# A minibinder on the edge of an ACT domain

The surface at issue belongs to an ACT domain-containing protein from Lactobacillaceae. It takes in the target's C-terminal strand, a neighbouring helix with the loop leading into it, and a few residues from earlier in the chain.

The target sequence: MNNYYVVDKSLLPESFSRVIEARKLLSTGKVKNVSEAVKKVGISRASYYKYKDFVYESENNKQRKAVISFLLNHRSGILSEVLNGISKTNANILTINQNIPINNMANVVISLDINNMNISVNEMMNRIRQFKDTSKVRLITIE

The 65-residue starting binder: MRFRIEFELHGFETITNIDVPEDLEGKSEEEVKDYVVEKIKPAFKDESKEELKRNMEIIKVEKLN

Here is the predicted structure of the unmutated complex.
């Protein structure tokens, strides 16, 4: 049931990229209507409607992200140790949120760009679990 | 069509959103896994698609508006 091929975009009309961009502008509310979207990206309305349901961005070309969480025993330097370990995977840390500790345990939520990781997400998660002061390591989402 | 998929993989419960050309309601678990694996495979380079499917369990499939 897969009616799609994956094709390098250098072999495709540039208008396909603009259709994708126009669709993003509409879906994120950056523009009010199709007329604004197509004017902004530089294609005709006819071209947009012709291709909008047929051209999609490959998952391999999207910025891939993961969101993880864990409980951290409140000890000097442990968060830094975990962050250093994550950095060694070549994941790019996008945000860090650490809640106020309760009973010396703090919940930490980290969002990551994983496009250039040198190991699998599963291996990264297992490494985080191996820090002595981490628990309840969770992979909240993977994009 | 866009779907939110809740699934377990290697003991981790997680979520991904996928765009697919067909309705997934009523599809077998294996068919849903095929779509999920196609999306997430780049994050699991050391595993084959078959290995990912064997270690995966679909929990919930939800159509998004």

Every structure and binding effect described here was computed, and none was measured. Each variant was built on the best design so far, the template, and compared with it. Mutations always refer to the binder, and the residues they touch belong to the target.

## The second strand and its neighbours

We begin with F12W, in the binder's second strand. The starting design could not be placed reliably on the target, so F12 had no contacts to speak of. Relative to that design, F12W was predicted to bind far better, and it became the template. The tryptophan lay against the target's M125, R129, V137 and L139 and hydrogen-bonded to N122. Its broad ring plausibly anchored the binder by bridging the target's helix and strand.

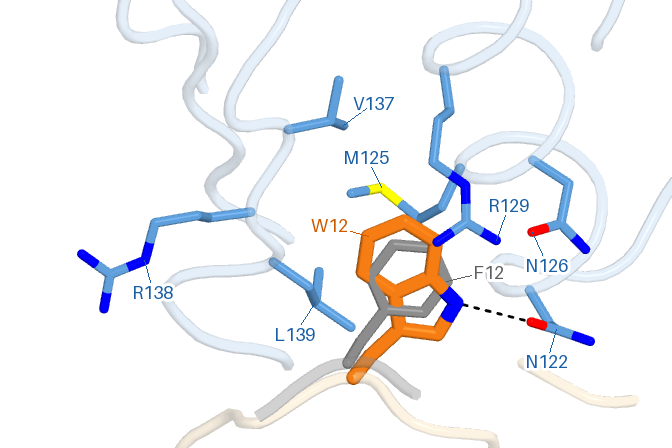
F12W near the target's N122, M125, R129, V137 and L139, with the old side chain gray, the new one orange and target residues blue. Each close-up shows one of several predicted models, with close polar atoms joined by dashes; the text goes by what most predictions agree on, which may be fewer bonds.

Next came W12D, E13P, T14F and E38D. Beside the W12 contacts we just saw, E13 grazed the target's L139, T14 rested on it and hydrogen-bonded to its backbone, and E38 had no lasting partner. The predicted interaction lost a great deal of strength, and no dependable placement remained. A charge on a greasy patch and a proline in a strand are both suspects, but the mutations were not separated.

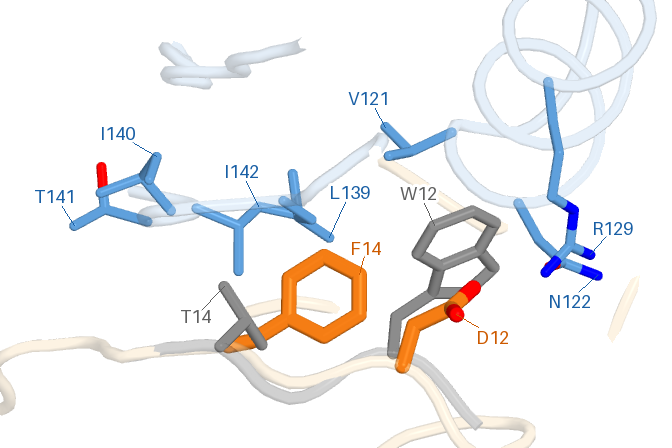
W12D and T14F laid onto the template's pose, near the target's N122, R129 and L139.

T14Y, P21L, Y35I and K39Q followed. T14 held the target's L139, P21 leaned on Y4, and Y35 brushed it. K39 touched E59, hydrogen-bonded through its backbone to R64 and formed a salt bridge with E143. Together the mutations greatly weakened predicted binding, leaving the pose uncertain. Crowding at position 14 or the lost salt bridge could each have contributed.

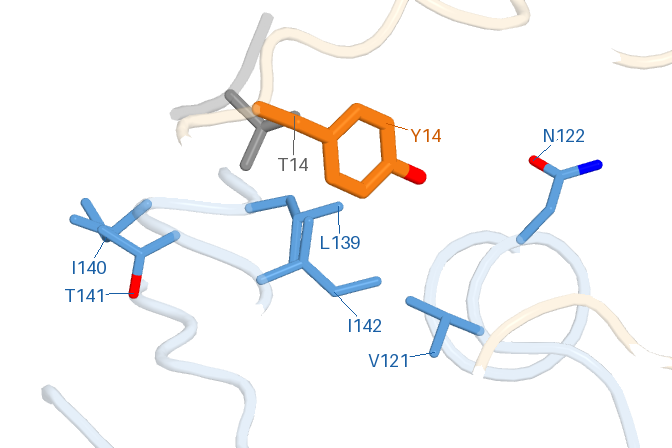
T14Y laid onto the template's pose, near the target's L139 to I142.

## The end of the first helix

P42T replaced a helix proline that only skimmed the target's R64. Relative to the template, it was expected to bind about the same, and it was not kept. Threonine skimmed R64 too, so the proline ring seemed dispensable.

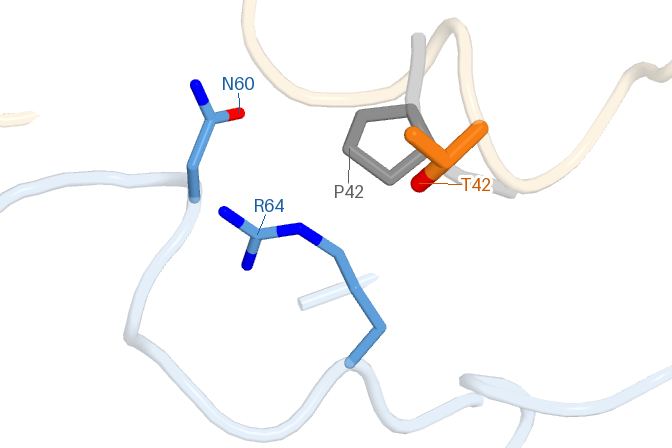
P42T beside the target's N60 and R64.

One residue along was A43L. The alanine made a backbone-to-backbone hydrogen bond with the target's V121. The modelled interaction became far weaker, and the binder lost its defined position. Backbones must come close to bond this way, and leucine probably had no room.

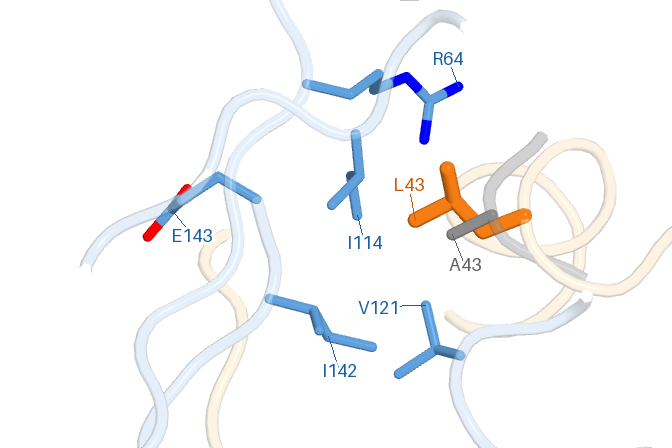
A43L among the target's R64, I114, V121 and I142.

K45Y changed a lysine in the following loop, which lightly touched the target's N115 and M117. It weakened predicted binding. Yet the tyrosine settled against I119 and hydrogen-bonded to the backbone of N118, so the contacts do not explain the loss.

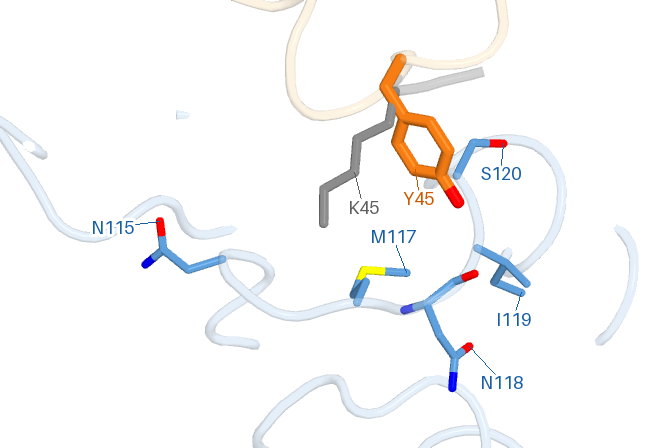
K45Y beside the target's N115 and M117 to S120.

## Between the target's helix and strand

H10N and F44Y arrived together. Both loop residues touched the target's N122, and F44 also lay against V121 and I142. Relative to the template, the variant was predicted to bind better, and both mutations were carried forward. The new residues kept the same partners, while the binder's W12 lost its hydrogen bond to N122 and its contact with L139. The contacts leave this gain unexplained, and neither mutation can claim it alone.

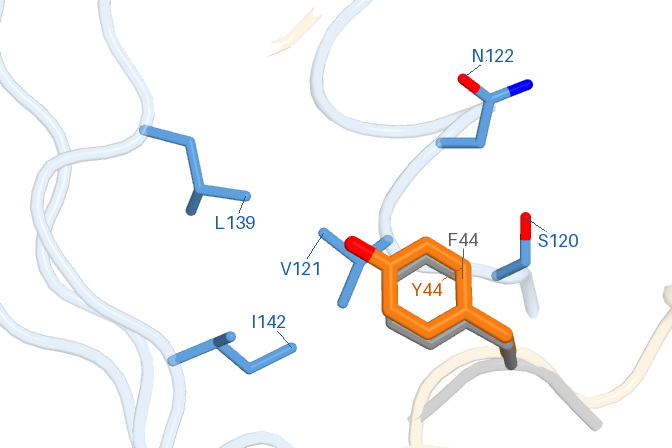
F44Y near the target's V121, N122 and I142.

Then came G11S, I15V, P42K and Y44R. G11 grazed the target's R129, I15 paired its backbone with I142, P42 now rested on R64, and Y44 covered V121, N122 and I142. The interaction was predicted to lose much of its strength, with no trustworthy pose left. Arginine may have suited the hydrophobic V121 and I142 poorly, and lysine may have repelled R64, though neither was tested alone.

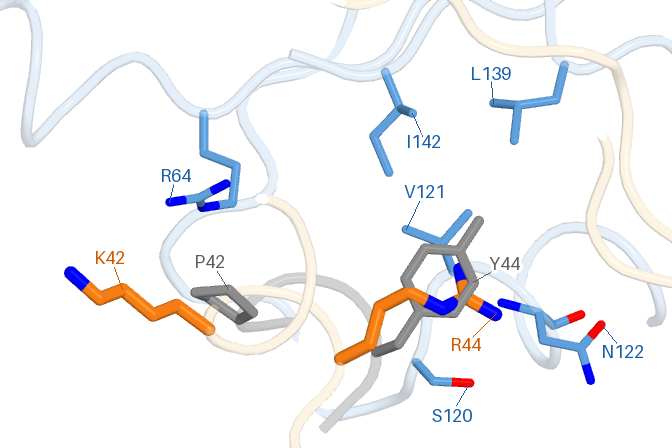
Y44R and P42K laid onto the template's pose, near the target's R64, V121, N122 and I142.

Now consider I15S, N17T, E38M and A43S. I15 and A43 made backbone hydrogen bonds with the target's I142 and V121, respectively. N17 just reached E143, and E38 had no regular contact. The set strengthened predicted binding and became the template.

Both backbone bonds survived. S15 added a hydrogen bond to the backbone of I140, the backbone of T17 bonded to E143, and M38 met V6. Elsewhere, the binder's D46 came against S120, while its T16 stopped packing against I142. Fuller hydrogen bonding along the target's strand may have helped, though the credit belongs to the group. Serine, unlike leucine, was apparently small enough for position 43.

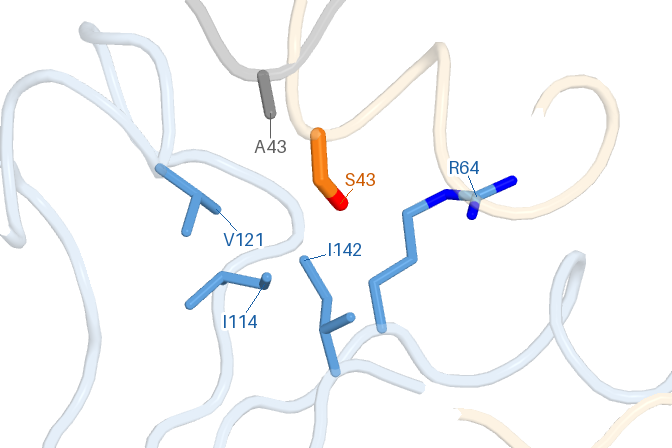
A43S among the target's R64, I114, V121 and I142.

## The loops and the rim

K45F revisited the loop lysine, which by now lay along the target's N118 and I119 and hydrogen-bonded to the N118 backbone. Relative to the template, it was predicted to bind about the same, and the lysine stayed. Phenylalanine gave up that bond and rested on I119 and S120. The binder's S43 gained a hydrogen bond to R64, and its D46 took over from E47 in bonding to S120. These exchanges may have roughly cancelled.

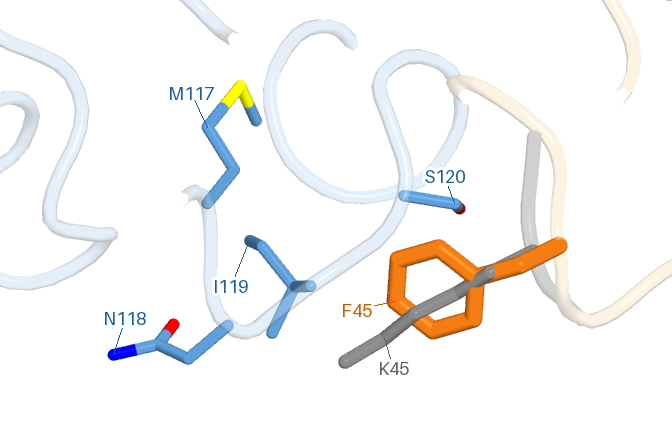
K45F beside the target's M117 to S120.

P21F altered the loop proline that sat against the target's Y4. The interaction kept about the template's predicted strength, and the mutation was not adopted. Phenylalanine found no consistent partner, suggesting that the Y4 contact mattered little.

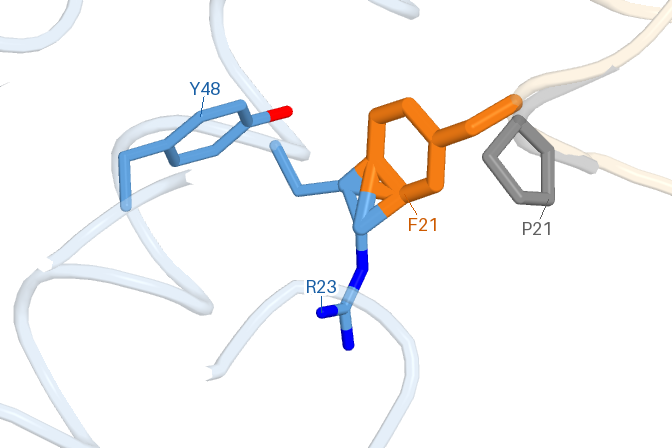
P21F with the target's R23 and Y48, the old binder laid onto the new pose.

S48T changed a loop serine with no persistent target contact. It left predicted binding essentially unchanged and was set aside. Threonine made no lasting contact either, so its extra methyl presumably had nothing to bury.

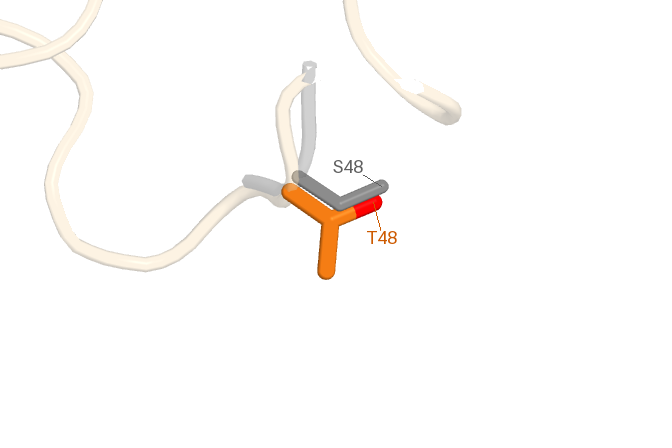
S48T, with no target residue close enough to draw.

P21E, M38E, K39Y and K45F were then combined. P21 touched the target's Y4, M38 touched V6, K39 lay against N60 and salt-bridged to E143, and K45 held N118 and I119. Relative to the template, this variant was predicted to bind worse.

The pose shifted, and the new glutamates merely brushed the target's K30 and S27. Y39 touched E143 and bonded through its backbone to R64, but could not form a salt bridge. F45 again met I119 and S120. Since K45F alone had been neutral, suspicion falls on the other mutations, which all made the binder more negative as it faced the acidic E59 and E143.

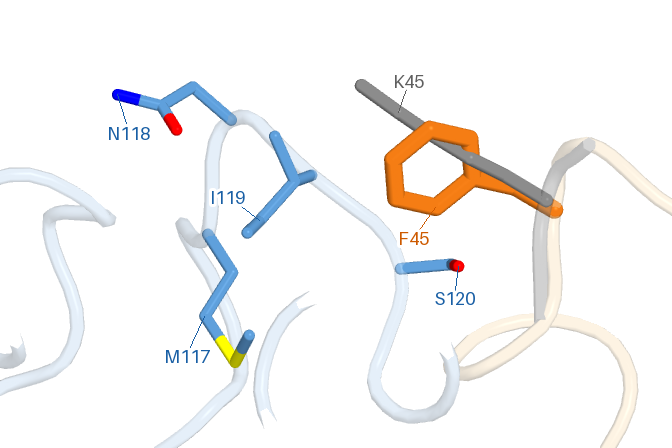
K45F within the combined variant, beside the target's M117 to S120, with the old binder laid onto the new pose.

Another variant paired D23N with K45F. D23 had no stable target partner, while K45 held the target's N118 and I119. The modelled interaction stayed about as strong, and the template was retained. N23 remained unengaged, and the loop rearranged as it had with K45F alone, so the charge at position 23 seemed unimportant.

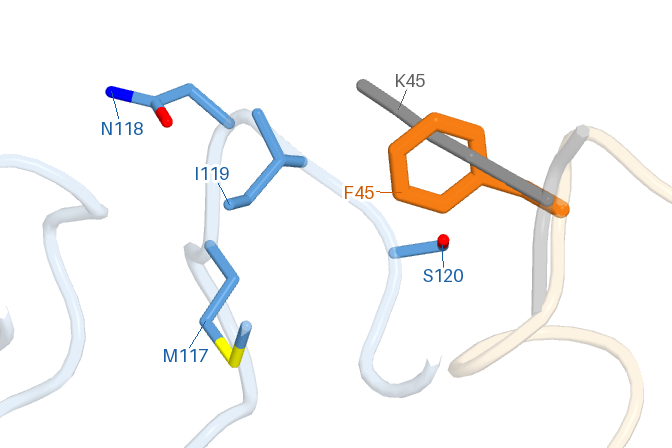
K45F in the variant with D23N, beside the target's M117 to S120, with the old binder laid onto the new pose.

P21Y returned to the proline on the target's Y4. It left predicted binding about the same and was not kept. Tyrosine leaned on N2 instead, another sign of a tolerant position at the rim.

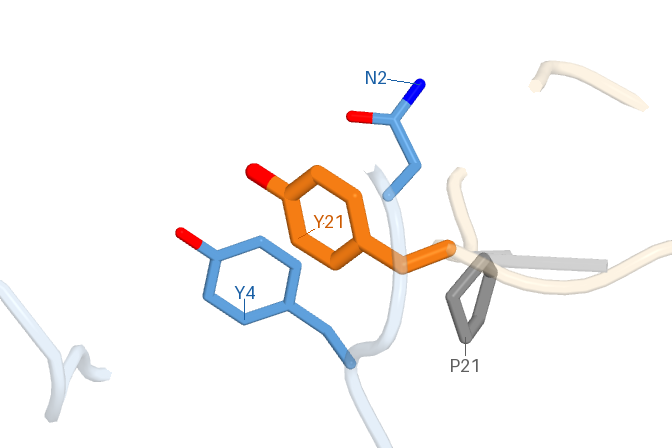
P21Y near the target's N2 and Y4.

## The paired strands

S15W came with K45L. S15 hydrogen-bonded to the backbones of the target's I140 and I142, and K45 held N118 and I119. Relative to the template, the variant was expected to bind far worse.

W15 kept bonds to both residues and added contacts with T141, and the binder's T14 gained hydrogen bonds too. However, T17 lost its bond to E143, and L45 gave up the lysine's contacts and only grazed S120. The bulky ring may have distorted the strand pairing, but the contacts do not readily explain so large a drop.

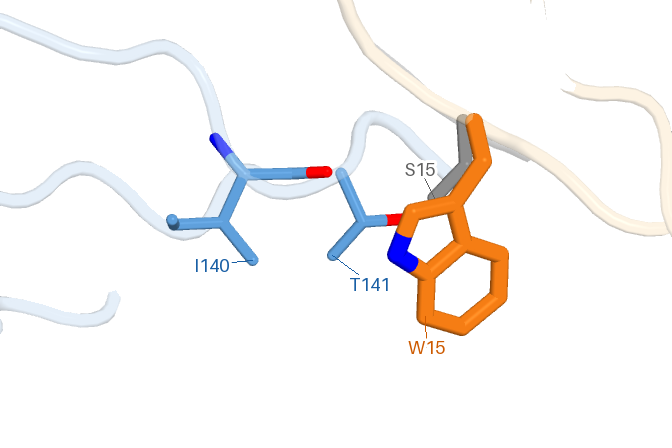
S15W beside the target's I140 and T141.

## What this surface wants

The best design carried H10N, F12W, I15S, N17T, E38M, A43S and F44Y. It was predicted to bind far better than the start, with a confidently modelled interface.

Its sequence: MRFRIEFELNGWETSTTIDVPEDLEGKSEEEVKDYVVMKIKPSYKDESKEELKRNMEIIKVEKLN

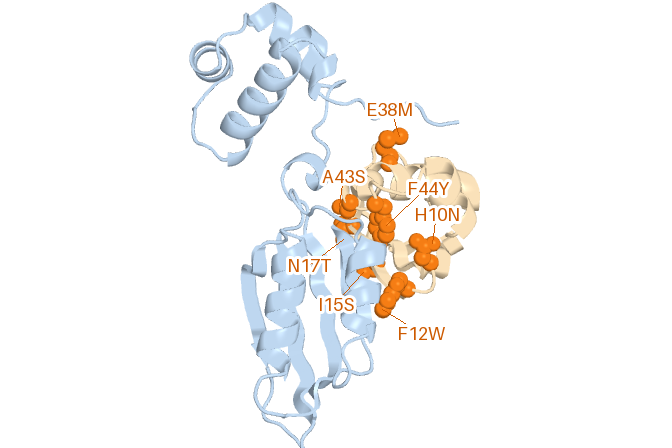
The whole final complex, with the target pale blue, the binder pale orange and side chains that differ from the start as orange spheres.

The predictions favor tryptophan at binder position 12, over the target's M125, R129 and V137, which was the only gain traced to a single mutation. They favor an aromatic ring at 44 against V121, N122 and I142, and a small residue at 43, where the backbones meet. From grouped mutations, and so less firmly, they favor small polar residues at 14 to 17, hydrogen-bonding along the target's L139 to E143, and lysine at 39 for the salt bridge with E143.

Binder positions 21, 23, 42 and 48 tolerated some substitutions without predicted benefit, and position 45 accepted phenylalanine but fared worse with tyrosine. The predictions argue against bulk at 43 and, more tentatively, against large rings at 14 or 15, charges at 12 or 44, and added negative charge on the face approaching the target's E59 and E143.